The target is a DUF6894 domain-containing protein from Mesorhizobium.

Target sequence (possibly a single domain): MHRYFFDVYNTESQVLDDDGQLLESRERARQEALRILHDVAYEEMPDRELVKLTVKVRGETGAQMFEASLILTSGWSA

Starting nanobody, numbered sequentially along the chain: QVQLQESGGGLVQPGGSLRLSCAASGTSTFTAKMGWYRQAPGKERELVASISFFGRTKYAESVEGRFTISRDNVKNTLYLQMNSLKPEDTAMYYCRDFRSDSWGQGTQVTVSS

In silico complex, binder last:
Amino acid sequence: MHRYFFDVYNTESQVLDDDGQLLESRERARQEALRILHDVAYEEMPDRELVKLTVKVRGETGAQMFEASLILTSGWSA
Amino acid sequence: QVQLQESGGGLVQPGGSLRLSCAASGTSTFTAKMGWYRQAPGKERELVASISFFGRTKYAESVEGRFTISRDNVKNTLYLQMNSLKPEDTAMYYCRDFRSDSWGQGTQVTVSS
């Protein structure tokens, strides 16, 4: 079990994870990061034409070990 | 599973203030959009305020300028500060976790002289 921290960014804001989660492995941390990215994107998508979200995973030392981003653009055709 | 527990309701005179709290517990609650709803007797439950993961808030017109929603992700607690209370604010107030579609049991707010 290791503690992993999941920081979430959009273009305007960030939410830093001060608590972290105890997870069995780096693979579990990767899966959790993607789940977080999906959940946050779901809430953001209905309100915006441009969505860029990034989840960064930090270990106990503060070093970043994983990053995933989701980018959506949309617009009415001319 | 997310479990929600509201508190802070009570009886207050018109013009008074109350602060509602909603304690959230569960495996992963810090990423959810959260909100407060209310239901007066004989009426449908209505959204009062919501707050997104990044802190973007929305309010019903009837409460804008008087109520403030906030959250503390470290404590997993959602708040509703209610100022300038009116008799029409009398209702059972519920918190909601939009991701799990979970609700609390509610806390009664009664505004009466």

All structures and binding outcomes here are predictions from modeled complexes, not measurements.

The first mutant changed the binder's CDR3, with R to T at position 99 and D to N at position 101. R99 had formed a salt bridge with target D39 while sitting near the like-charged target R35, and D101 had no lasting contact. This variant was predicted to engage the target about as strongly as the starting template, which was kept. T99 still packed against D39. Losing an attraction and a repulsion together may have evened out.

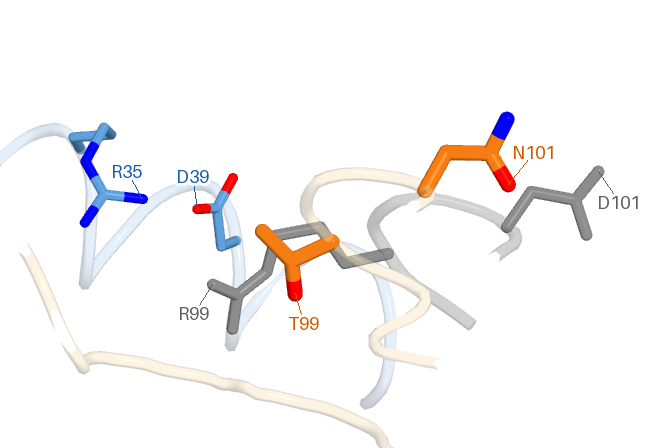
R to T at position 99 and D to N at position 101 with target R35 and D39 (old side chains gray, new ones orange, target residues blue). Dashes in these pictures mark polar contacts in a single prediction; the text counts only contacts that most of the models share.

Next came A to N at position 32 in CDR1 and F to T at position 53 in CDR2. A32 had grazed target E43, while F53 lay against target V8, V15 and V40. The pair had a roughly neutral influence on predicted binding and was not kept. N32 made no consistent contact, and T53 held on to V40 and hydrogen bonded to E43. Polar contacts may have made up for the lost hydrophobic packing.

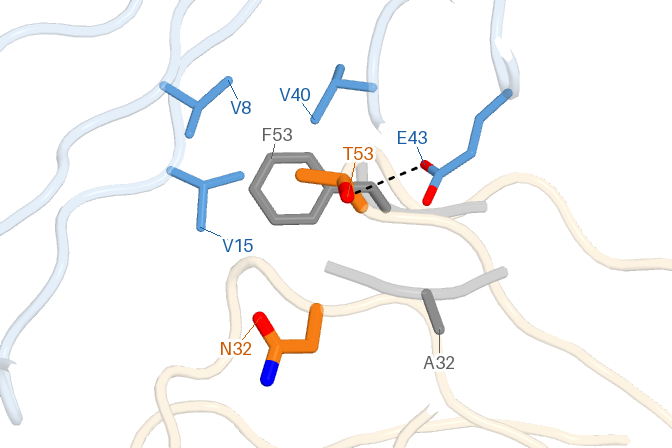
F to T at position 53 and A to N at position 32, with target V8, V15, V40 and E43.

Another CDR2 mutant carried F to R at position 54. The ring had sat between the target's strands and helix, touching target V8, Y9, N10, S13, V15, V40, E44 and L53. My read of the prediction: probably a large loss in affinity, so the template stood. The model could not place this mutant reliably. A flexible, charged side chain was likely a poor replacement for a ring among those valines, even with E44 nearby.

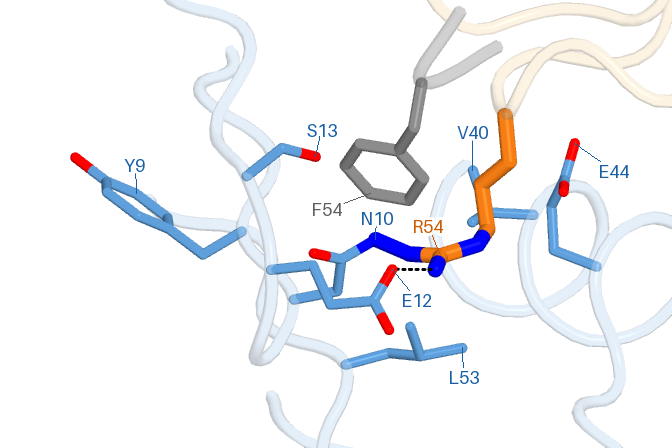
F to R at position 54, with target residues including Y9, N10, V40 and E44.

F to T at position 54 was then paired with R to N at position 99, replacing that same ring and the arginine bridged to target D39. The predicted interaction was badly undermined, and both mutations were dropped. No trustworthy pose emerged. I suspected the small threonine, since losing R99 had been tolerated earlier, but neither mutation was tested alone.

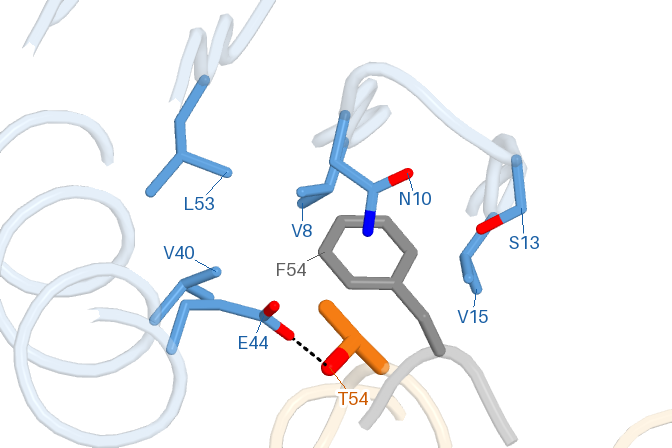
F to T at position 54, with target residues including V8, V15, V40 and E44.

Back in CDR1 came A to V at position 32, where the alanine had only brushed target E43. This variant was predicted to engage the target more strongly and became the template. V32 packed against both V40 and E43 on the target helix. The extra methyl groups probably filled space that alanine had left empty.

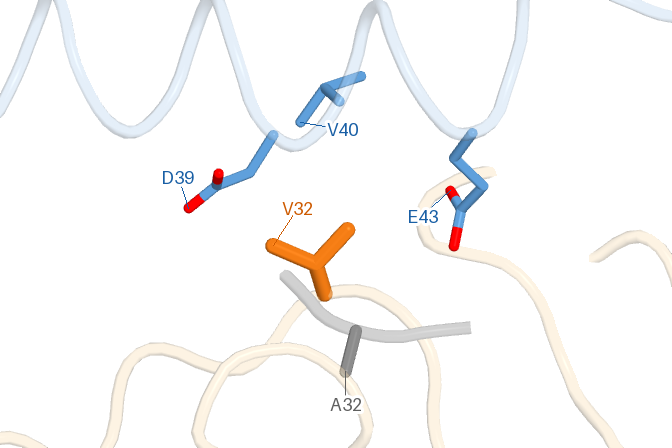
A to V at position 32, with target D39, V40 and E43.

Nearby, F to W at position 30 enlarged a binder ring that had rested on target I36. The mutation disfavored predicted binding and was left out. W30 kept I36 and also reached target V8, so the contacts alone did not explain the loss. The larger indole may have fitted awkwardly.

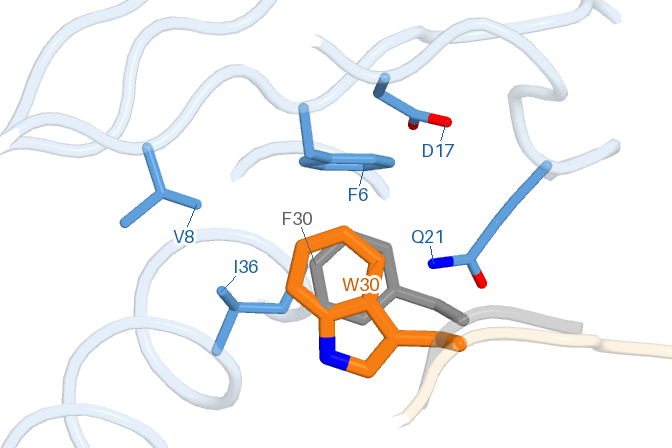
F to W at position 30, with target F6, V8, D17, Q21 and I36.

F to V at position 54 replaced the ring that, in this template, touched target V8, N10, S13, Q14, V15, E44 and L53. My read of the modeling: probably a large loss in affinity, and the phenylalanine stayed. The complex had no dependable pose. Being hydrophobic was apparently not enough here, perhaps because a short, branched side chain could not span the site as a flat ring did.

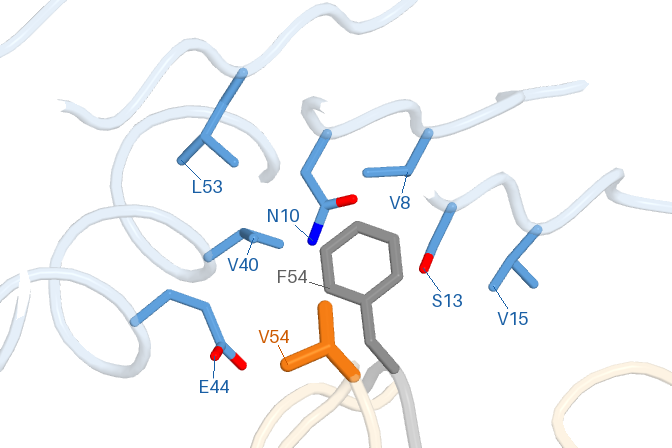
F to V at position 54, with target residues including V8, V15, V40 and E44.

The next mutant combined F to L at position 53 with R to Y at position 99. F53 had packed on target V8, V15 and V40, with a backbone hydrogen bond to E43. R99 had salt bridges to target E32 and D39, close beside R35. The predicted interaction was reinforced, making this the new template.

L53 kept V8 and V15, while Y99 packed on D39 and E43 and hydrogen bonded to E43. Elsewhere, binder T27 gained packing and a backbone hydrogen bond with target L22, binder F30 reached V8, and F54 lost S13. Relieving the repulsion from R35 or letting the loops settle may have helped, but I could not credit either mutation alone.

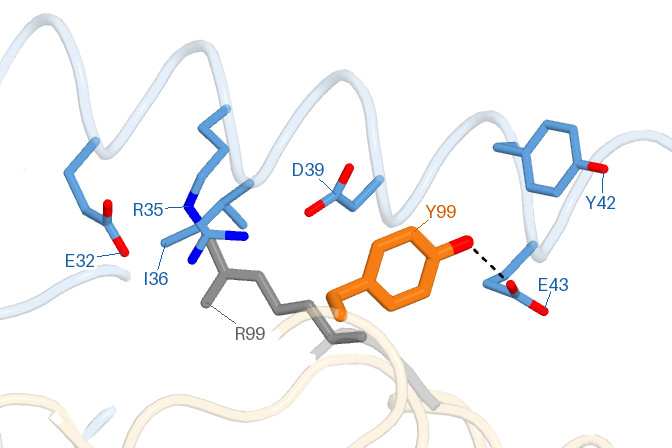
R to Y at position 99, with target residues including E32, R35, D39 and E43.

F to V at position 30 came with F to P at position 54. F30 had by now been resting on target F6, V8, Q21 and I36, and F54 still lay between strands and helix. This variant was predicted to engage the target far less strongly than the template and was discarded. Its placement was too uncertain to read contacts from. Removing both rings probably took away much of the hydrophobic core, and proline may also have distorted CDR2.

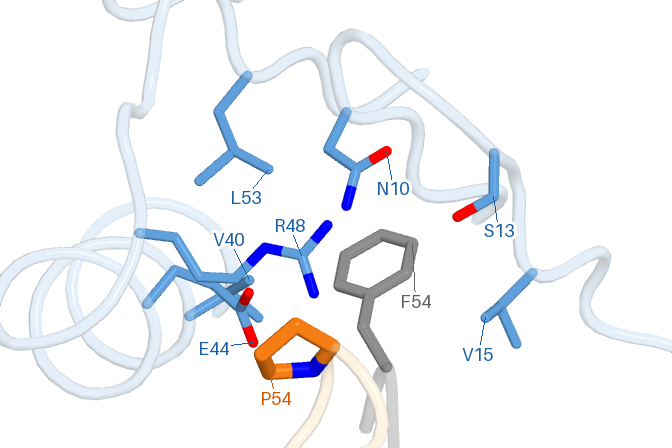
F to P at position 54, laid onto the earlier design's pose, with target residues including N10, V15, V40 and E44.

Two CDR1 mutations followed, S to H at position 28 and K to Y at position 33. S28 had hydrogen bonded to target Q21, and K33 had a salt bridge to target E43. Together they disfavored predicted binding and were not kept. H28 preserved the bond to Q21, but Y33 only packed against E43. Binder T27 also lost its packing on L22, and F30 lost F6 and Q21. The missing charge pair or a shifted loop could have been responsible.

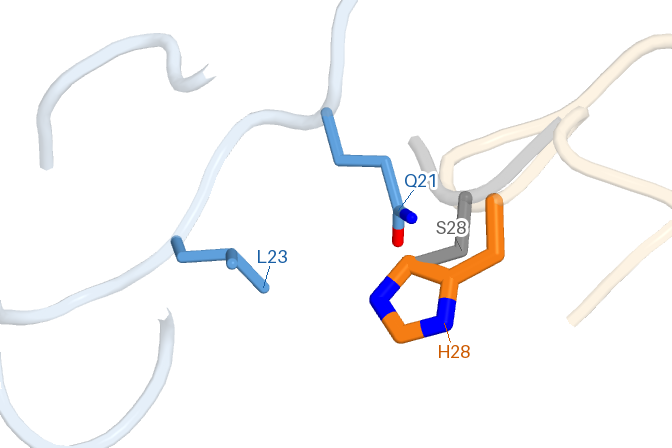
S to H at position 28, with target Q21 and L23.

In CDR2, L to W at position 53 was combined with R to M at position 56. The leucine had packed on target V8 and V15, while R56 made a salt bridge to target D47 and a hydrogen bond to the E43 backbone. My read of the prediction: probably a large loss in affinity, leaving the template unchanged. W53 touched the same valines, but M56 held nothing steadily. Binder F30 lost Q21, and binder V74 picked up target D18. Losing the arginine's polar anchor seemed a likely cause, though the tryptophan's bulk may have contributed.

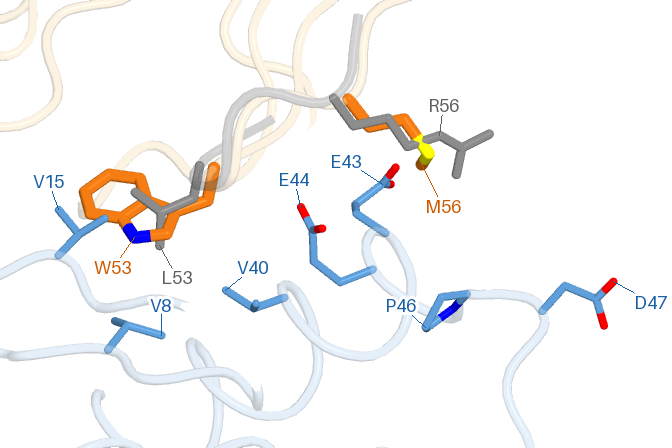
L to W at position 53 and R to M at position 56, with target residues including V8, V15, E43 and D47.

Then came V to L at position 32 and M to L at position 34. V32 had packed on target D39 and V40, and M34 had no regular target contact. The modeled interaction was undermined, so neither was adopted. L32 touched the same residues and L34 stayed off the target, but binder T27 let go of L22 and F30 lost F6. A longer side chain at 32, or repacking around 34, may have nudged CDR1 out of place.

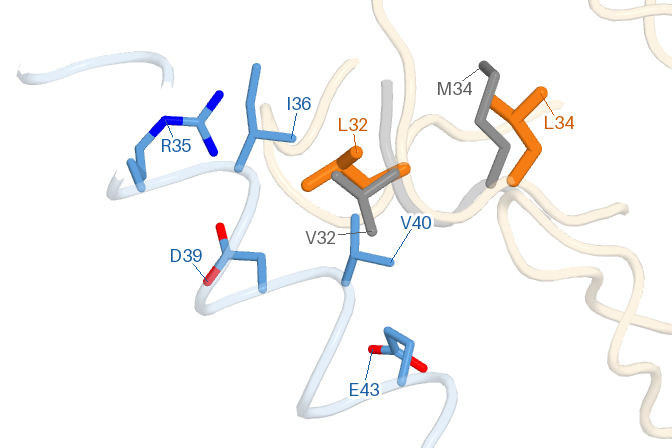
V to L at position 32 and M to L at position 34, with target residues including I36, D39 and V40.

T to P at position 29 replaced a CDR1 threonine that had hydrogen bonded to target D19. This variant was predicted to engage the target about as strongly as the template, which stayed. P29 only skimmed D19, G20 and Q21, and packing was lost between binder T27 and L22 and between F30 and F6. A stiffer loop may have offset those losses.

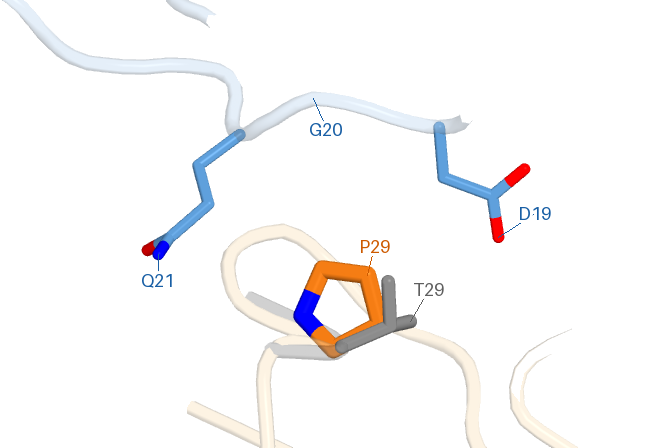
T to P at position 29, with target D19, G20 and Q21.

The next pair was T to I at position 27 and K to H at position 33. T27 had held target L22 through packing and a backbone hydrogen bond, and K33 was salt bridged to target E43. The combination disfavored predicted binding and was set aside.

I27 made only glancing contact with Q21 and L22, and H33 offered E43 a hydrogen bond in place of the salt bridge. Binder S28 and T29 lost their hydrogen bonds, despite new packing by binder S52, F54 and Y99. Both mutants lacking K33 had now fared worse, suggesting that its charge mattered, although each carried a second mutation.

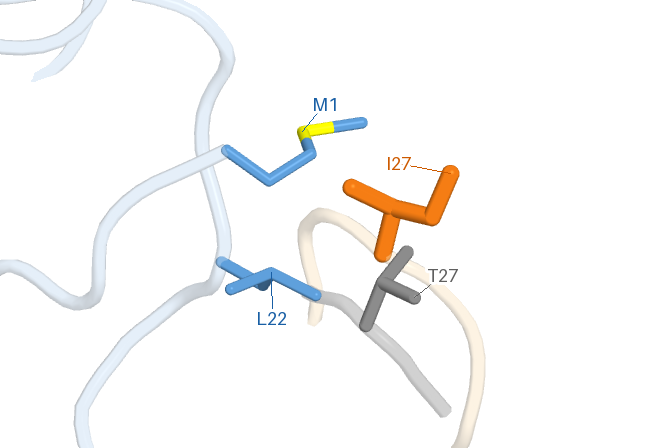
T to I at position 27, with target M1 and L22.

S to R at position 28 was tried with F to E at position 30. The serine had bonded to target Q21, and the ring had covered target F6, V8, Q21 and I36. My read of the modeling: probably a large loss in affinity, so the template remained. No reliable complex was found. A carboxylate would be expected to suit that hydrophobic patch badly, especially near target D17 and D19, but the arginine's share was unknown.

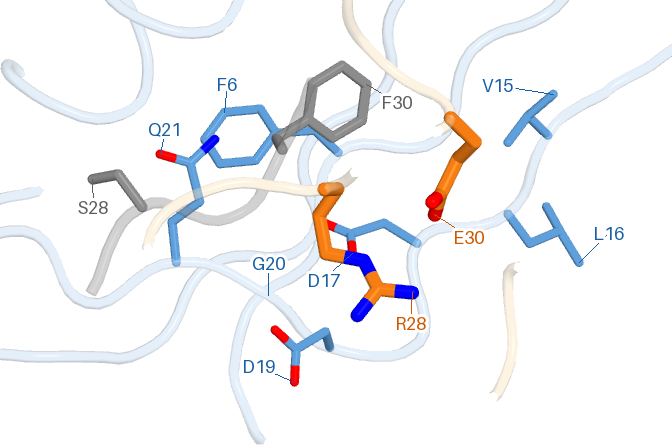
F to E at position 30 and S to R at position 28, laid onto the earlier design's pose, with target residues including F6, D17, D19 and Q21.

T to P at position 29 returned, now with Y to T at position 99. T29 had bonded to target D19, while Y99 packed on target D39 and E43 and hydrogen bonded to E43. The predicted interaction was reinforced, and this became the template.

Both new residues made only light contact, P29 with target Q21, E32 and R35, and T99 with R35. However, the backbone of binder F30 gained hydrogen bonds to E32 and R35, and binder S52 packed on E43, while T27 and S28 released L22 and Q21. Since the proline alone had been neutral, the gain apparently needed T99, perhaps together with P29. The smaller side chain may have let CDR1 settle against the helix.

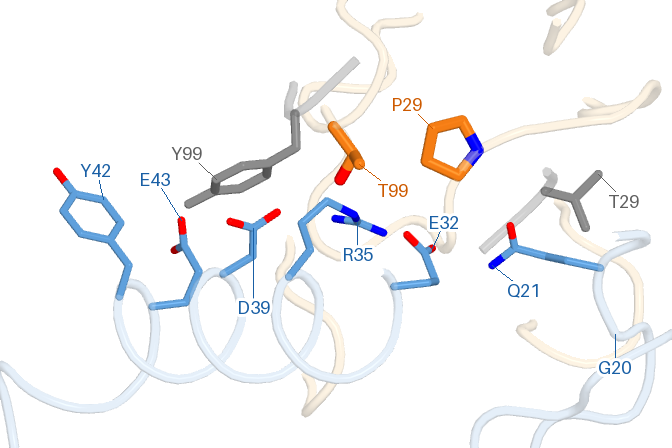
Y to T at position 99 and T to P at position 29, with target residues including Q21, E32, R35 and D39.

F to H at position 54 replaced the ring then touching target V8, Y9, N10, Q14, V15, V40 and E44. This variant was predicted to engage the target about as strongly as the template, so phenylalanine was retained. H54 kept much of the packing and hydrogen bonded to E44 and the V8 backbone, while binder S52 and L53 also bonded to E44. Unlike the other replacements, histidine preserved a flat aromatic ring, which probably explained the tolerance.

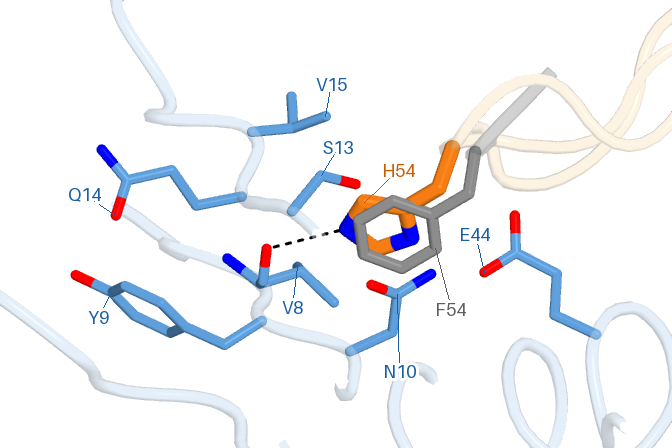
F to H at position 54, with target residues including V8, N10, V15 and E44.

S to D at position 28 was paired with V to Y at position 32. S28 had been just within reach of target Q21, and V32 packed on target D39 and V40. The pair strongly disfavored predicted binding and was rejected. D28 sat near the like-charged target E32, and Y32 packed on D39 and E43 but not V40. Binder F30 lost F6 and its backbone bonds to E32 and R35. Repulsion, excess bulk or both may have pried CDR1 away.

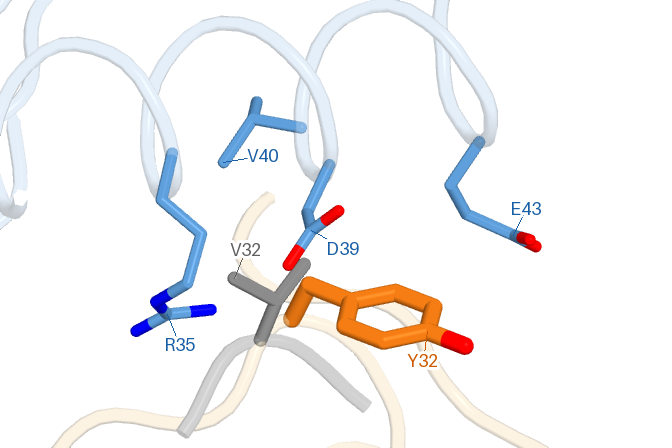
V to Y at position 32, with target R35, D39, V40 and E43.

The best design overall carried T to P at position 29, A to V at position 32, F to L at position 53 and R to T at position 99. Its predicted binding was far better than the starting nanobody's, and its interface was modeled with confidence.

Final sequence: QVQLQESGGGLVQPGGSLRLSCAASGTSPFTVKMGWYRQAPGKERELVASISLFGRTKYAESVEGRFTISRDNVKNTLYLQMNSLKPEDTAMYYCRDFTSDSWGQGTQVTVSS

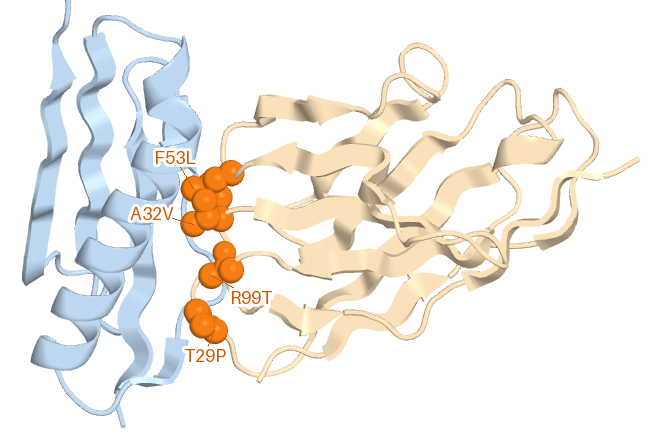
The whole final complex, with the target pale blue, the binder pale orange and side chains that differ from the start as orange spheres.

For this target, the predictions favored a hydrophobic center with positive charges at its edge. Binder position 54 needed a flat aromatic ring, F or H, among target V8, V15, V40 and E44. Position 30 did best as F, against target F6, V8 and I36, with its backbone bonded to E32 and R35. The best design filled in with a compact valine at 32 against target D39 and V40, and leucine at 53 on V8 and V15. Binder K33 and R56 paired with target E43 and D47, and framework N76 hydrogen bonded to target D19. A small, uncharged residue at 99 worked well alongside proline at 29.

The predictions argued most clearly against non-aromatic residues at 54 and tryptophan at 30. With less certainty, because those mutations came in pairs, they also disfavored losing the ring at 30, going larger than valine at 32, tryptophan at 53, charged residues at 28, and removing the positive charge at 33 or 56.